How does a small protein hold on to a surface where greasy and charged side chains lie side by side? That was the problem posed by this site on an ester cyclase from Actinomycetes, whose strands displayed tryptophan, methionine and valine close to arginine and aspartate. Covering nonpolar surface generally pays, but taking water away from a charge is costly unless a new partner replaces it.

The target had this sequence: MRRIYGEIFDEGRLELIDELFDPNMVNHTAPEAHRHGTAPVKALVSMLRSAFPDGRTEFEDFTAAGDVVVGRNWYSGTHVGEFMGNAPTGRTFRFRQMHWMRFDQHGPVVEHWGVRDDVTHLQQLGILG

The starting design, a minibinder of 63 residues, had this one: MTLEEVFEALSKETLWDILELMQSQLEAGKRKSEKFDEKENFYVDKEFAEAFKKVAREKLGIS

Structure prediction before any mutation:
Amino acid sequence: MRRIYGEIFDEGRLELIDELFDPNMVNHTAPEAHRHGTAPVKALVSMLRSAFPDGRTEFEDFTAAGDVVVGRNWYSGTHVGEFMGNAPTGRTFRFRQMHWMRFDQHGPVVEHWGVRDDVTHLQQLGILG
Amino acid sequence: MTLEEVFEALSKETLWDILELMQSQLEAGKRKSEKFDEKENFYVDKEFAEAFKKVAREKLGIS
Repeated sequence: MRRIYGEIFDEGRLELIDELFDPNMVNHTAPEAHRHGTAPVKALVSMLRSAFPDGRTEFEDFTAAGDVVVGRNWYSGTHVGEFMGNAPTGRTFRFRQMHWMRFDQHGPVVEHWGVRDDVTHLQQLGILG
Repeated sequence: MTLEEVFEALSKETLWDILELMQSQLEAGKRKSEKFDEKENFYVDKEFAEAFKKVAREKLGIS
């Protein structure tokens, strides 16, 4: 789990997505059109790196339960690129999120669930009010 | 392990944190929907939410 956030999301190493994610992985947090495969994961990372090039993940803890790892972290950065159709504001943000990742017996992620403090994030950016 | 079993392995403090995050994500989606656009980044999986609510009622005493 640390490599996913530290190397992919925080450093934009999109090539590692094919190594760390199963090609048929399911992201239950995404709408149906973007739920399956690794292409949506690459698009998400690209969008986040474009909007928040200094984006950084701070891990609080990890809990393993069978084949699932539950991670609790903070995500922070500066709004310097377009995000959700909004021009950059230059505002900084820091919000908490949690992720559930199920791993294949050989190591790749096969499923993901997540929750985010989206009200806090969007309010810090000034786009929710 | 099932999502219910995973949630049961978590502390009560963590379950409270999940509730707060889930409520925040759903509230953000609700407020965006009210502005005629929707759904995309604020979705909480239905089966995930149902499993969490079941365990939270049992362990946190929420009725």

Every structure and outcome here came from computation, and no affinity was measured.

The binder had three helices. The first lay against the target's Ala65, Val68, Trp100 and Trp113, the second ran past target Arg72, Met98 and Asp117 toward Leu128, and the third, after a long loop, set its Phe48 against both tryptophans. Each mutant was made from the best design so far, which I'll call the template, and compared with it. Substitutions were always in the binder.

The first mutant had alanine in place of Val6, aspartate in place of Asn41 and phenylalanine in place of Asp45, and was predicted to weaken binding greatly. No reliable complex emerged, leaving only the old contacts as a guide. Val6 had rested on target Ala65 and Val68, the backbone of Asn41 had hydrogen-bonded to target Arg116, and Asp45 had paired with target Arg35. Lost packing or charge pairing may have contributed.

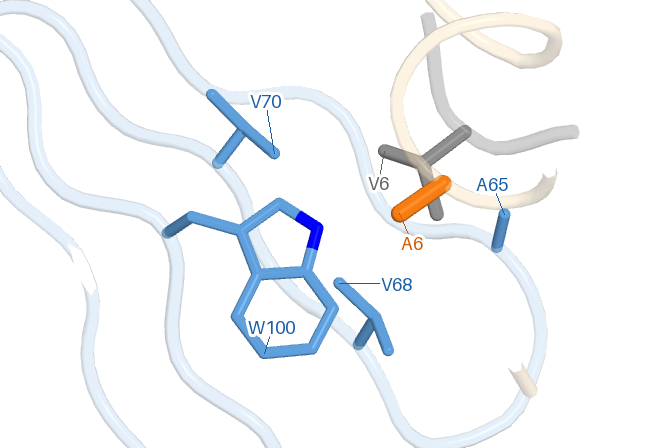
Alanine in place of Val6 near target Ala65 and Val68, with the old side chain gray, the new one orange and target residues blue. Each close-up shows one of several predicted models, with close polar atoms joined by dashes; the text counts only contacts that most of the models share.

Leucine in place of both Asp17 and Met22, in the second helix, left predicted binding about the same. Position 17 gave up salt bridges with target Arg72 and Arg96 and instead lay against those arginines and Met98, while Leu22 settled onto target Val115. Nonpolar contact may have compensated for the lost ion pairs. The template stayed.

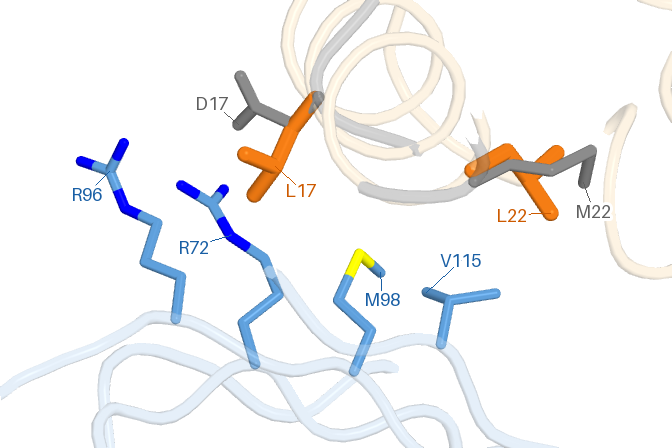
Leucine in place of Asp17 and Met22, with target Arg72, Arg96, Met98 and Val115.

With asparagine in place of Val6 and glutamate in place of Ser24, the predicted effect was strongly negative. The binder could not be placed with confidence. Ser24 had hydrogen-bonded to the target's Asp117 and to the backbone of Asp118 and Val119, so a longer, negative side chain probably suited that acidic spot poorly. Asparagine also put a polar group at a nonpolar contact.

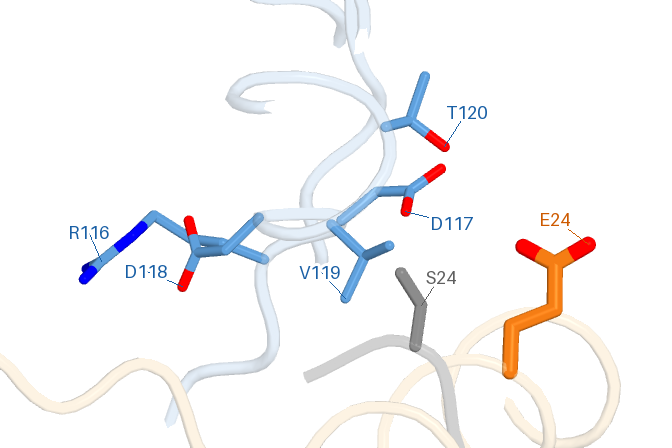
Glutamate in place of Ser24, beside target Asp117, Asp118 and Val119.

Next came valine in place of Ala9, tyrosine in place of Asn41 and histidine in place of Asp45, together computed to be roughly neutral. Position 9 still only grazed target Ala65. Tyr41 kept the backbone hydrogen bond and added contact with target Phe83, Met84 and Arg116, while His45 stayed on target His28 and Trp113 without the salt bridge. Gain and loss may have cancelled, and nothing was kept.

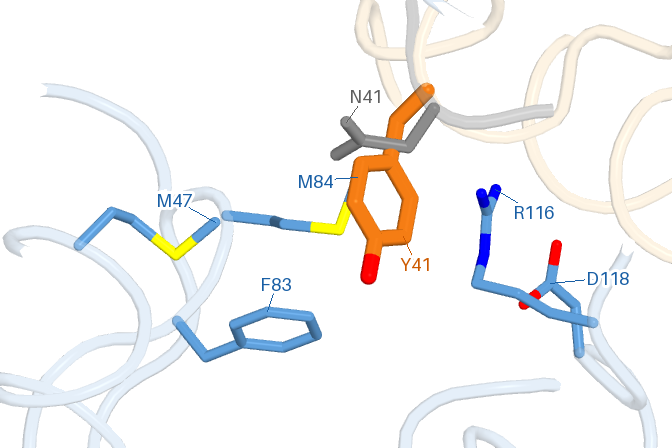
Tyrosine in place of Asn41, among target Phe83, Met84 and Arg116.

Isoleucine in place of Arg31 and methionine in place of Lys32 were expected to leave affinity essentially unchanged. Here, where the second helix ended, Ile31 leaned on target Leu128 as arginine had, and Met32 made fuller contact with target Leu122 and Ile127. The added nonpolar character brought no evident advantage, and the template stood.

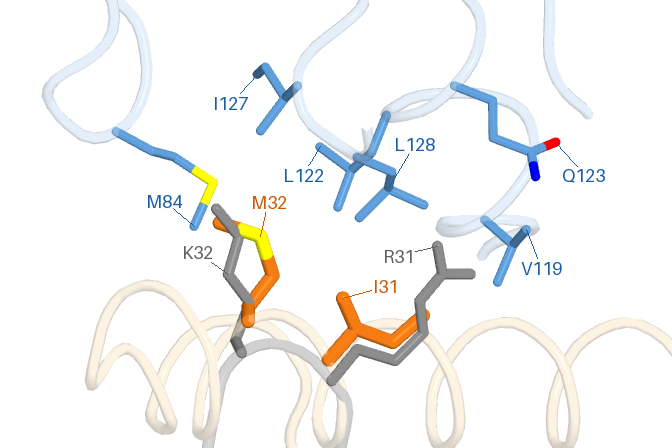
Isoleucine in place of Arg31 and methionine in place of Lys32, near target Leu122, Ile127 and Leu128.

A mutant with arginine in place of Met1, isoleucine in place of Ser24 and leucine in place of Glu40 was predicted to impair binding. Its position on the target was uncertain. Met1 had covered target Ala65 and Gly66, and Glu40 had touched target Pro31. Isoleucine lacks serine's hydrogen-bonding hydroxyl, a plausible liability, though any of the three could have mattered.

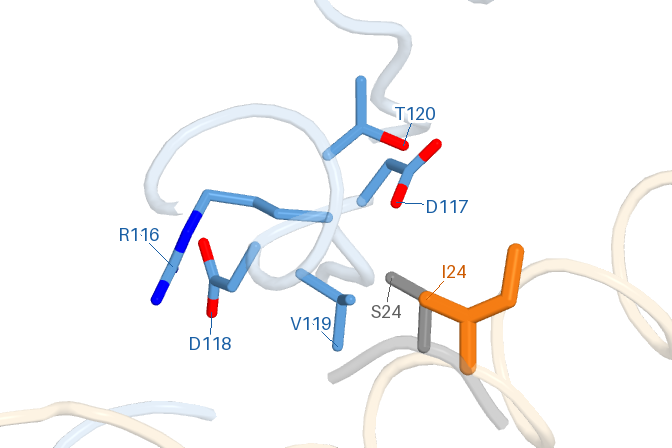
Isoleucine in place of Ser24, with target Asp117, Asp118 and Val119.

Phenylalanine in place of Ser24, with threonine in place of Asp45, was computed to be unfavorable. Again there was no trustworthy structure to inspect. A bulky ring could hardly have reproduced serine's close polar contacts, and threonine lacked the charge that had paired with target Arg35.

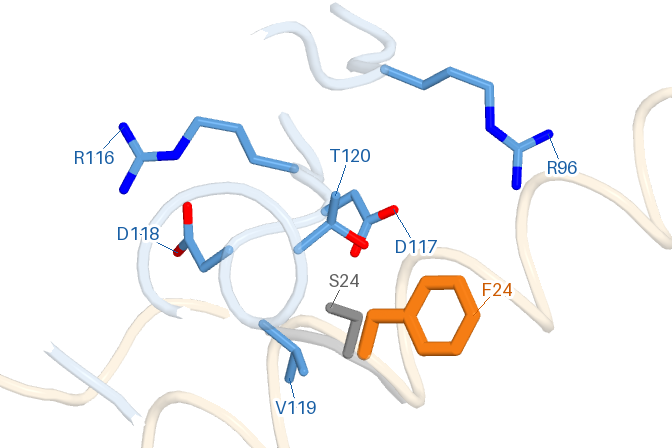
Phenylalanine in place of Ser24, near target Arg96, Asp117 and Val119.

Tryptophan in place of Phe7 and leucine in place of Phe42 were expected to reduce affinity. In the first helix, Trp7 reached target Trp113 as well as Trp100, but in the loop, Leu42 let go of target Met84, Asp118 and Leu122. Backbone hydrogen bonds to target Asp67 and Arg116 also disappeared. The ring at 42 may have helped seat the loop, although it was never changed alone.

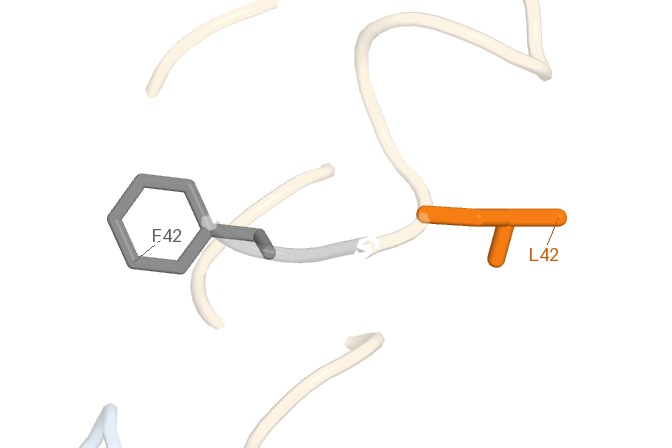
Leucine in place of Phe42, with the old binder laid onto the new pose and no target residue near enough to draw.

Valine in place of Ile18 and tryptophan in place of Asn41 were predicted to strengthen binding. Val18 preserved the contacts with target Met98 and Trp100. Trp41 retained the backbone hydrogen bond and spread its ring over target Leu44, Met47, Met84 and Arg116. Covering that largely nonpolar patch seemed the likelier source of the gain, which came even though binder Asp45 lost its salt bridge. This mutant became the template.

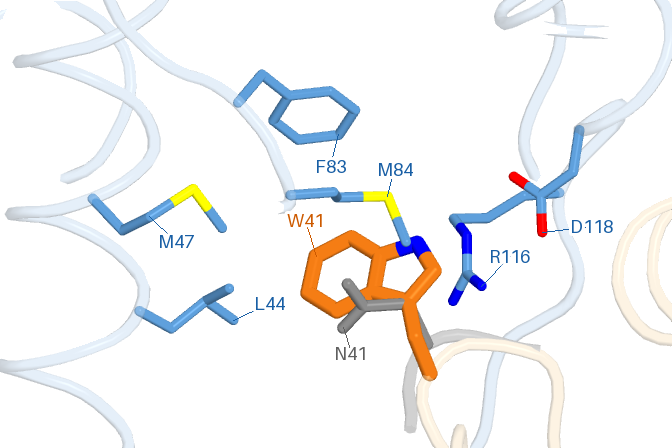
Tryptophan in place of Asn41, among target Leu44, Met47, Met84 and Arg116.

For glutamine in place of Thr14 and isoleucine in place of Leu26, both in the second helix, the predicted effect was negligible. Threonine had only brushed the target, whereas Gln14 hydrogen-bonded to its Thr63 and lay against its Arg72. Position 26 made no lasting contact either way. Despite the new hydrogen bond, the pair was not adopted.

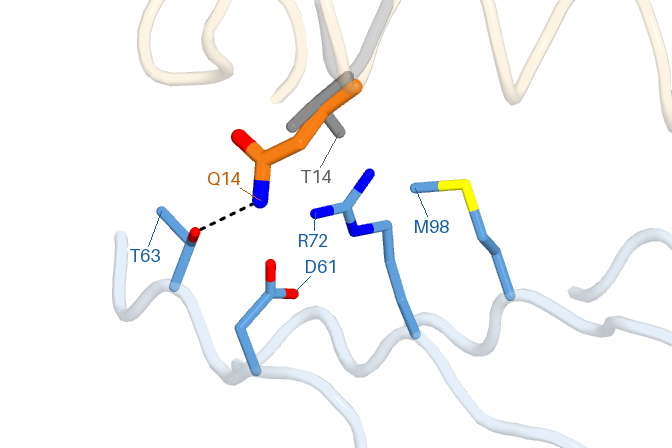
Glutamine in place of Thr14, near target Thr63 and Arg72.

Arginine in place of Gln25 and glutamine in place of Glu27 made little difference to predicted binding. Arg25 traded a hydrogen bond to the backbone of target Arg116 for a salt bridge with target Asp118, but also came near the positive charge of Arg116, perhaps offsetting the attraction. Gln27 remained on target Val119, and the template was unchanged.

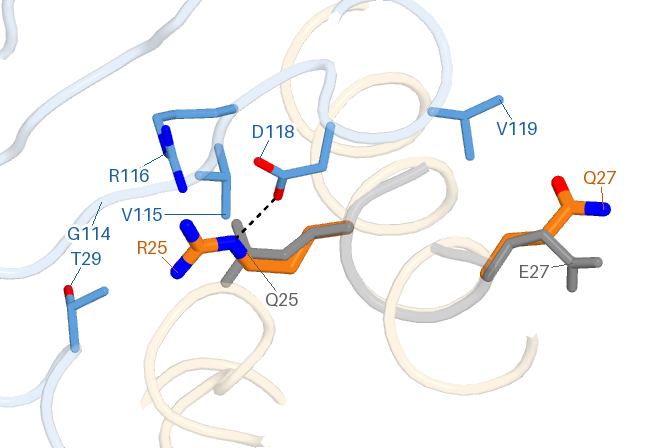
Arginine in place of Gln25 and glutamine in place of Glu27, with target Arg116, Asp118 and Val119.

Proline in place of Leu3, with phenylalanine in place of Asp45, was predicted to impair binding severely. Pro3 still touched target Trp113, while position 45 moved from target His28 to Val115. The binder's amino-terminal end lost contacts with target Ala65, Gly66 and Asp67. Proline may have disturbed the start of the first helix, or the new ring may have displaced it.

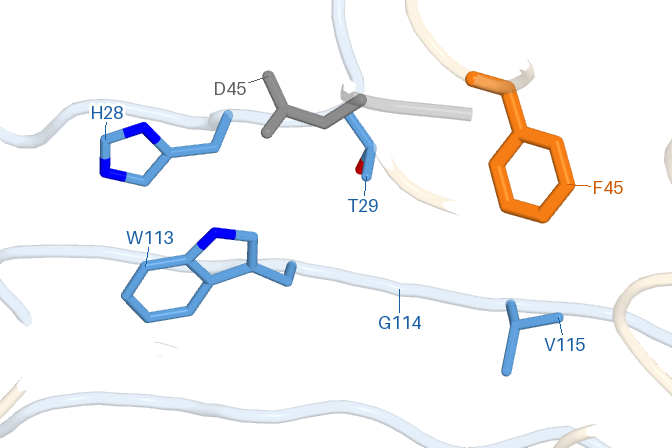
Phenylalanine in place of Asp45, near target His28, Trp113 and Val115.

Proline in place of Ser24, again with phenylalanine in place of Asp45, was computed to be highly unfavorable. Pro24 lost all of serine's hydrogen bonds and scarcely reached target Val119, while Phe45 lay on target Val115. The binder shifted, and its Met1 lost the bonds to target Asp67 and Arg102. Proline has neither a hydroxyl nor a backbone NH and tends to distort helices, but phenylalanine could have shared the blame.

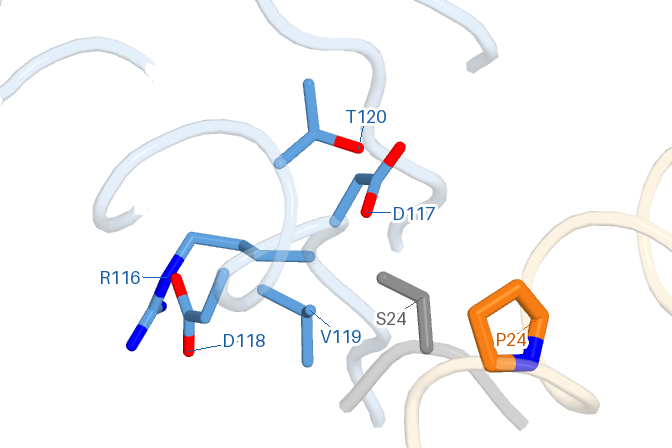
Proline in place of Ser24, beside target Asp117, Asp118 and Val119.

The next mutant combined glutamine in place of Glu8, glutamine in place of Thr14 and arginine in place of Lys59, and was expected to enhance affinity. Gln14 again engaged target Thr63 and Arg72, while positions 8 and 59 stayed off the interface. Since the same Gln14 contacts had appeared in a neutral mutant, they did not by themselves explain the gain. All three substitutions passed into the template.

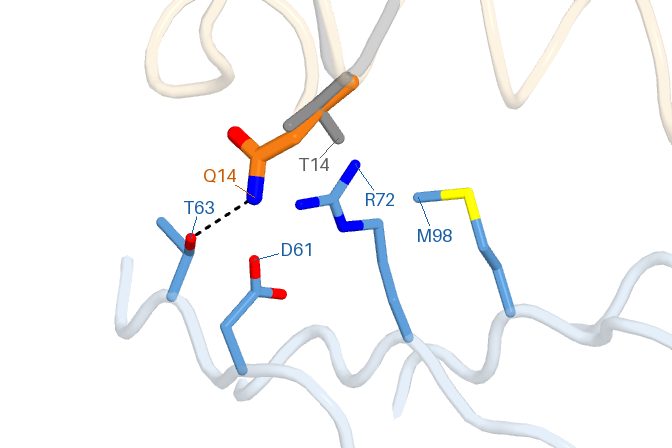
Glutamine in place of Thr14, with target Asp61, Thr63, Arg72 and Met98.

Phenylalanine in place of Leu3 and methionine in place of Phe7 were predicted to weaken binding sharply. Phe3 touched target Trp100 in addition to Trp113, and Met7 stayed on Trp100. Binder Asp45 regained its salt bridge but left target Trp113, and Met1 lost its bond to target Asp67. The shape of the side chains facing the tryptophans apparently mattered, beyond their being nonpolar.

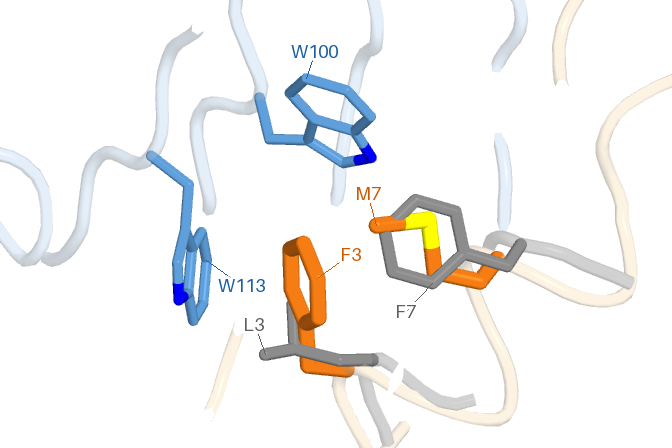
Phenylalanine in place of Leu3 and methionine in place of Phe7, against target Trp100 and Trp113.

With tyrosine in place of Trp16 and valine in place of Lys32, the predicted effect was positive. Neither aromatic residue at 16 made steady contact, Val32 only skimmed target Leu122 and Leu128, and binder Phe42 lost its contact with target Met84. The contacts offered no clear explanation. Both substitutions were carried forward.

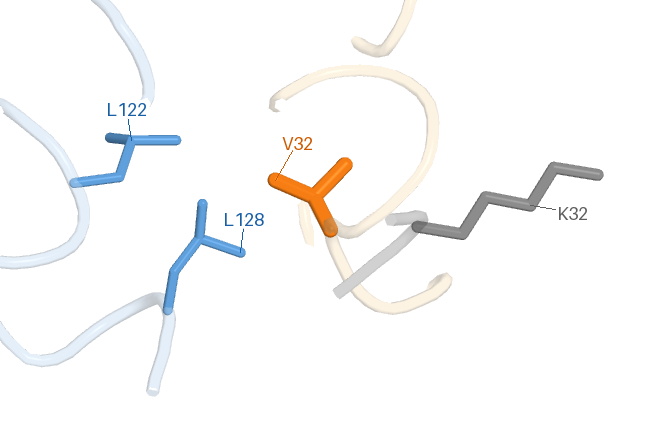
Valine in place of Lys32, near target Leu122 and Leu128.

Leucine in place of Met1, tyrosine in place of Gln25 and leucine in place of Trp41 were expected to reduce affinity greatly. Leu1 kept methionine's contacts. Tyr25 touched target Thr29 and Arg116 but lacked glutamine's hydrogen bond, and Leu41 lost both target Leu44 and its own bond to Arg116, hardly reaching target Met84. The losses around that arginine and the nonpolar patch were a plausible cause.

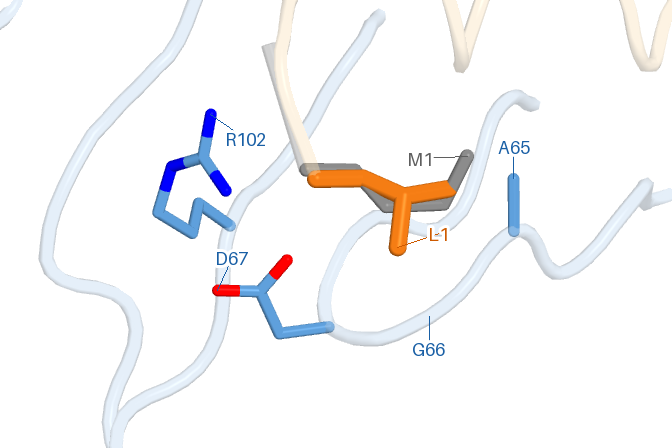
Leucine in place of Met1, with target Ala65, Gly66, Asp67 and Arg102.

Glutamate in place of Leu21, phenylalanine in place of Tyr43 and leucine in place of Phe48 were computed to be very unfavorable, and gave no dependable complex. Leu21 had sat centrally, against target Met98, Val115, Asp117 and their neighbors, where burying a charge would probably be costly. Phe48 had covered target Trp100, Trp113 and Val115, so its ring may also have been missed. Tyr43 had made no stable contact in the template.

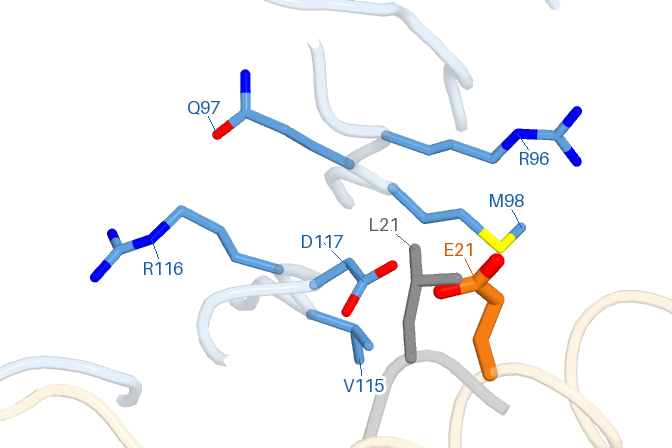
Glutamate in place of Leu21, among target Arg96, Met98, Val115 and Asp117.

Phenylalanine in place of both Met1 and Arg31 had a strongly negative predicted effect. Phe1 kept the contacts with target Ala65, Gly66, Asp67 and Arg102, and Phe31 still met target Leu128, so local contacts explained little. Binder Asp37, however, lost its packing and backbone hydrogen bond with target Met84, suggesting that the long loop had been unsettled.

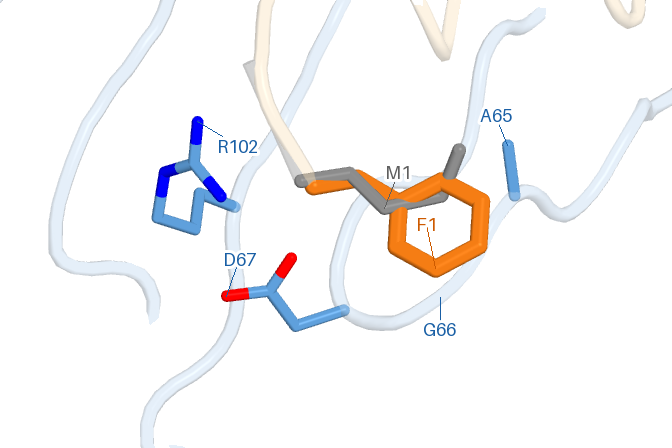
Phenylalanine in place of Met1, with target Ala65, Gly66, Asp67 and Arg102.

The best design was therefore the template carrying Gln8, Gln14, Tyr16, Val18, Val32, Trp41 and Arg59, substitutions that together were predicted to improve binding greatly over the start. Its interface was modelled with confidence, and its sequence was: MTLEEVFQALSKEQLYDVLELMQSQLEAGKRVSEKFDEKEWFYVDKEFAEAFKKVARERLGIS

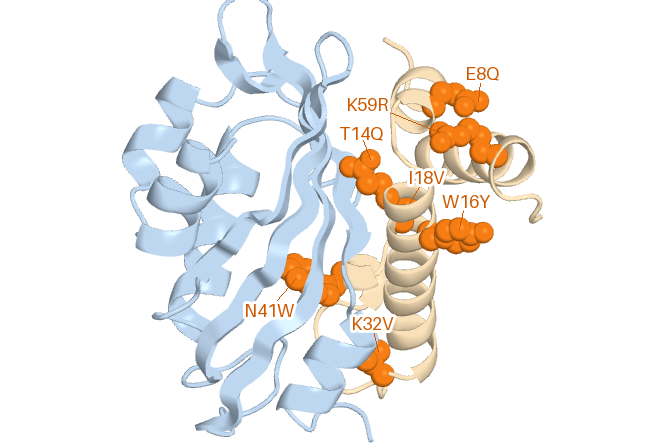
The whole final complex, with the target pale blue, the binder pale orange and side chains that differ from the start as orange spheres.

So what did this target want from a binder? The predictions favored well-fitted nonpolar side chains across its strands: the binder's Leu3, Phe7 and Phe48 on the two tryptophans, Val6 on target Ala65 and Val68, and Val18 and Leu21 around target Met98. They favored a small hydrogen-bonding residue, serine, at binder position 24, and tryptophan at 41 to cover target Leu44 and Met84, with binder Phe42 beside it. Around that core, Met1 held target Asp67 and Arg102 through its backbone, Gln14 and Gln25 supplied hydrogen bonds, and Asp17 paired with two target arginines, though leucine was tolerated there.

The predictions argued against mutants with bulk, charge or proline at binder position 24, a charge at 21, phenylalanine at 45, leucine replacing the rings at 41, 42 or 48, or the replacements tried at 1, 3, 6 and 7. Because substitutions always came in groups, each of those assignments remained an inference. Overall, the predictions favored keeping the nonpolar core and its hydrogen bonds intact while extending a large aromatic side chain onto the neighboring nonpolar patch.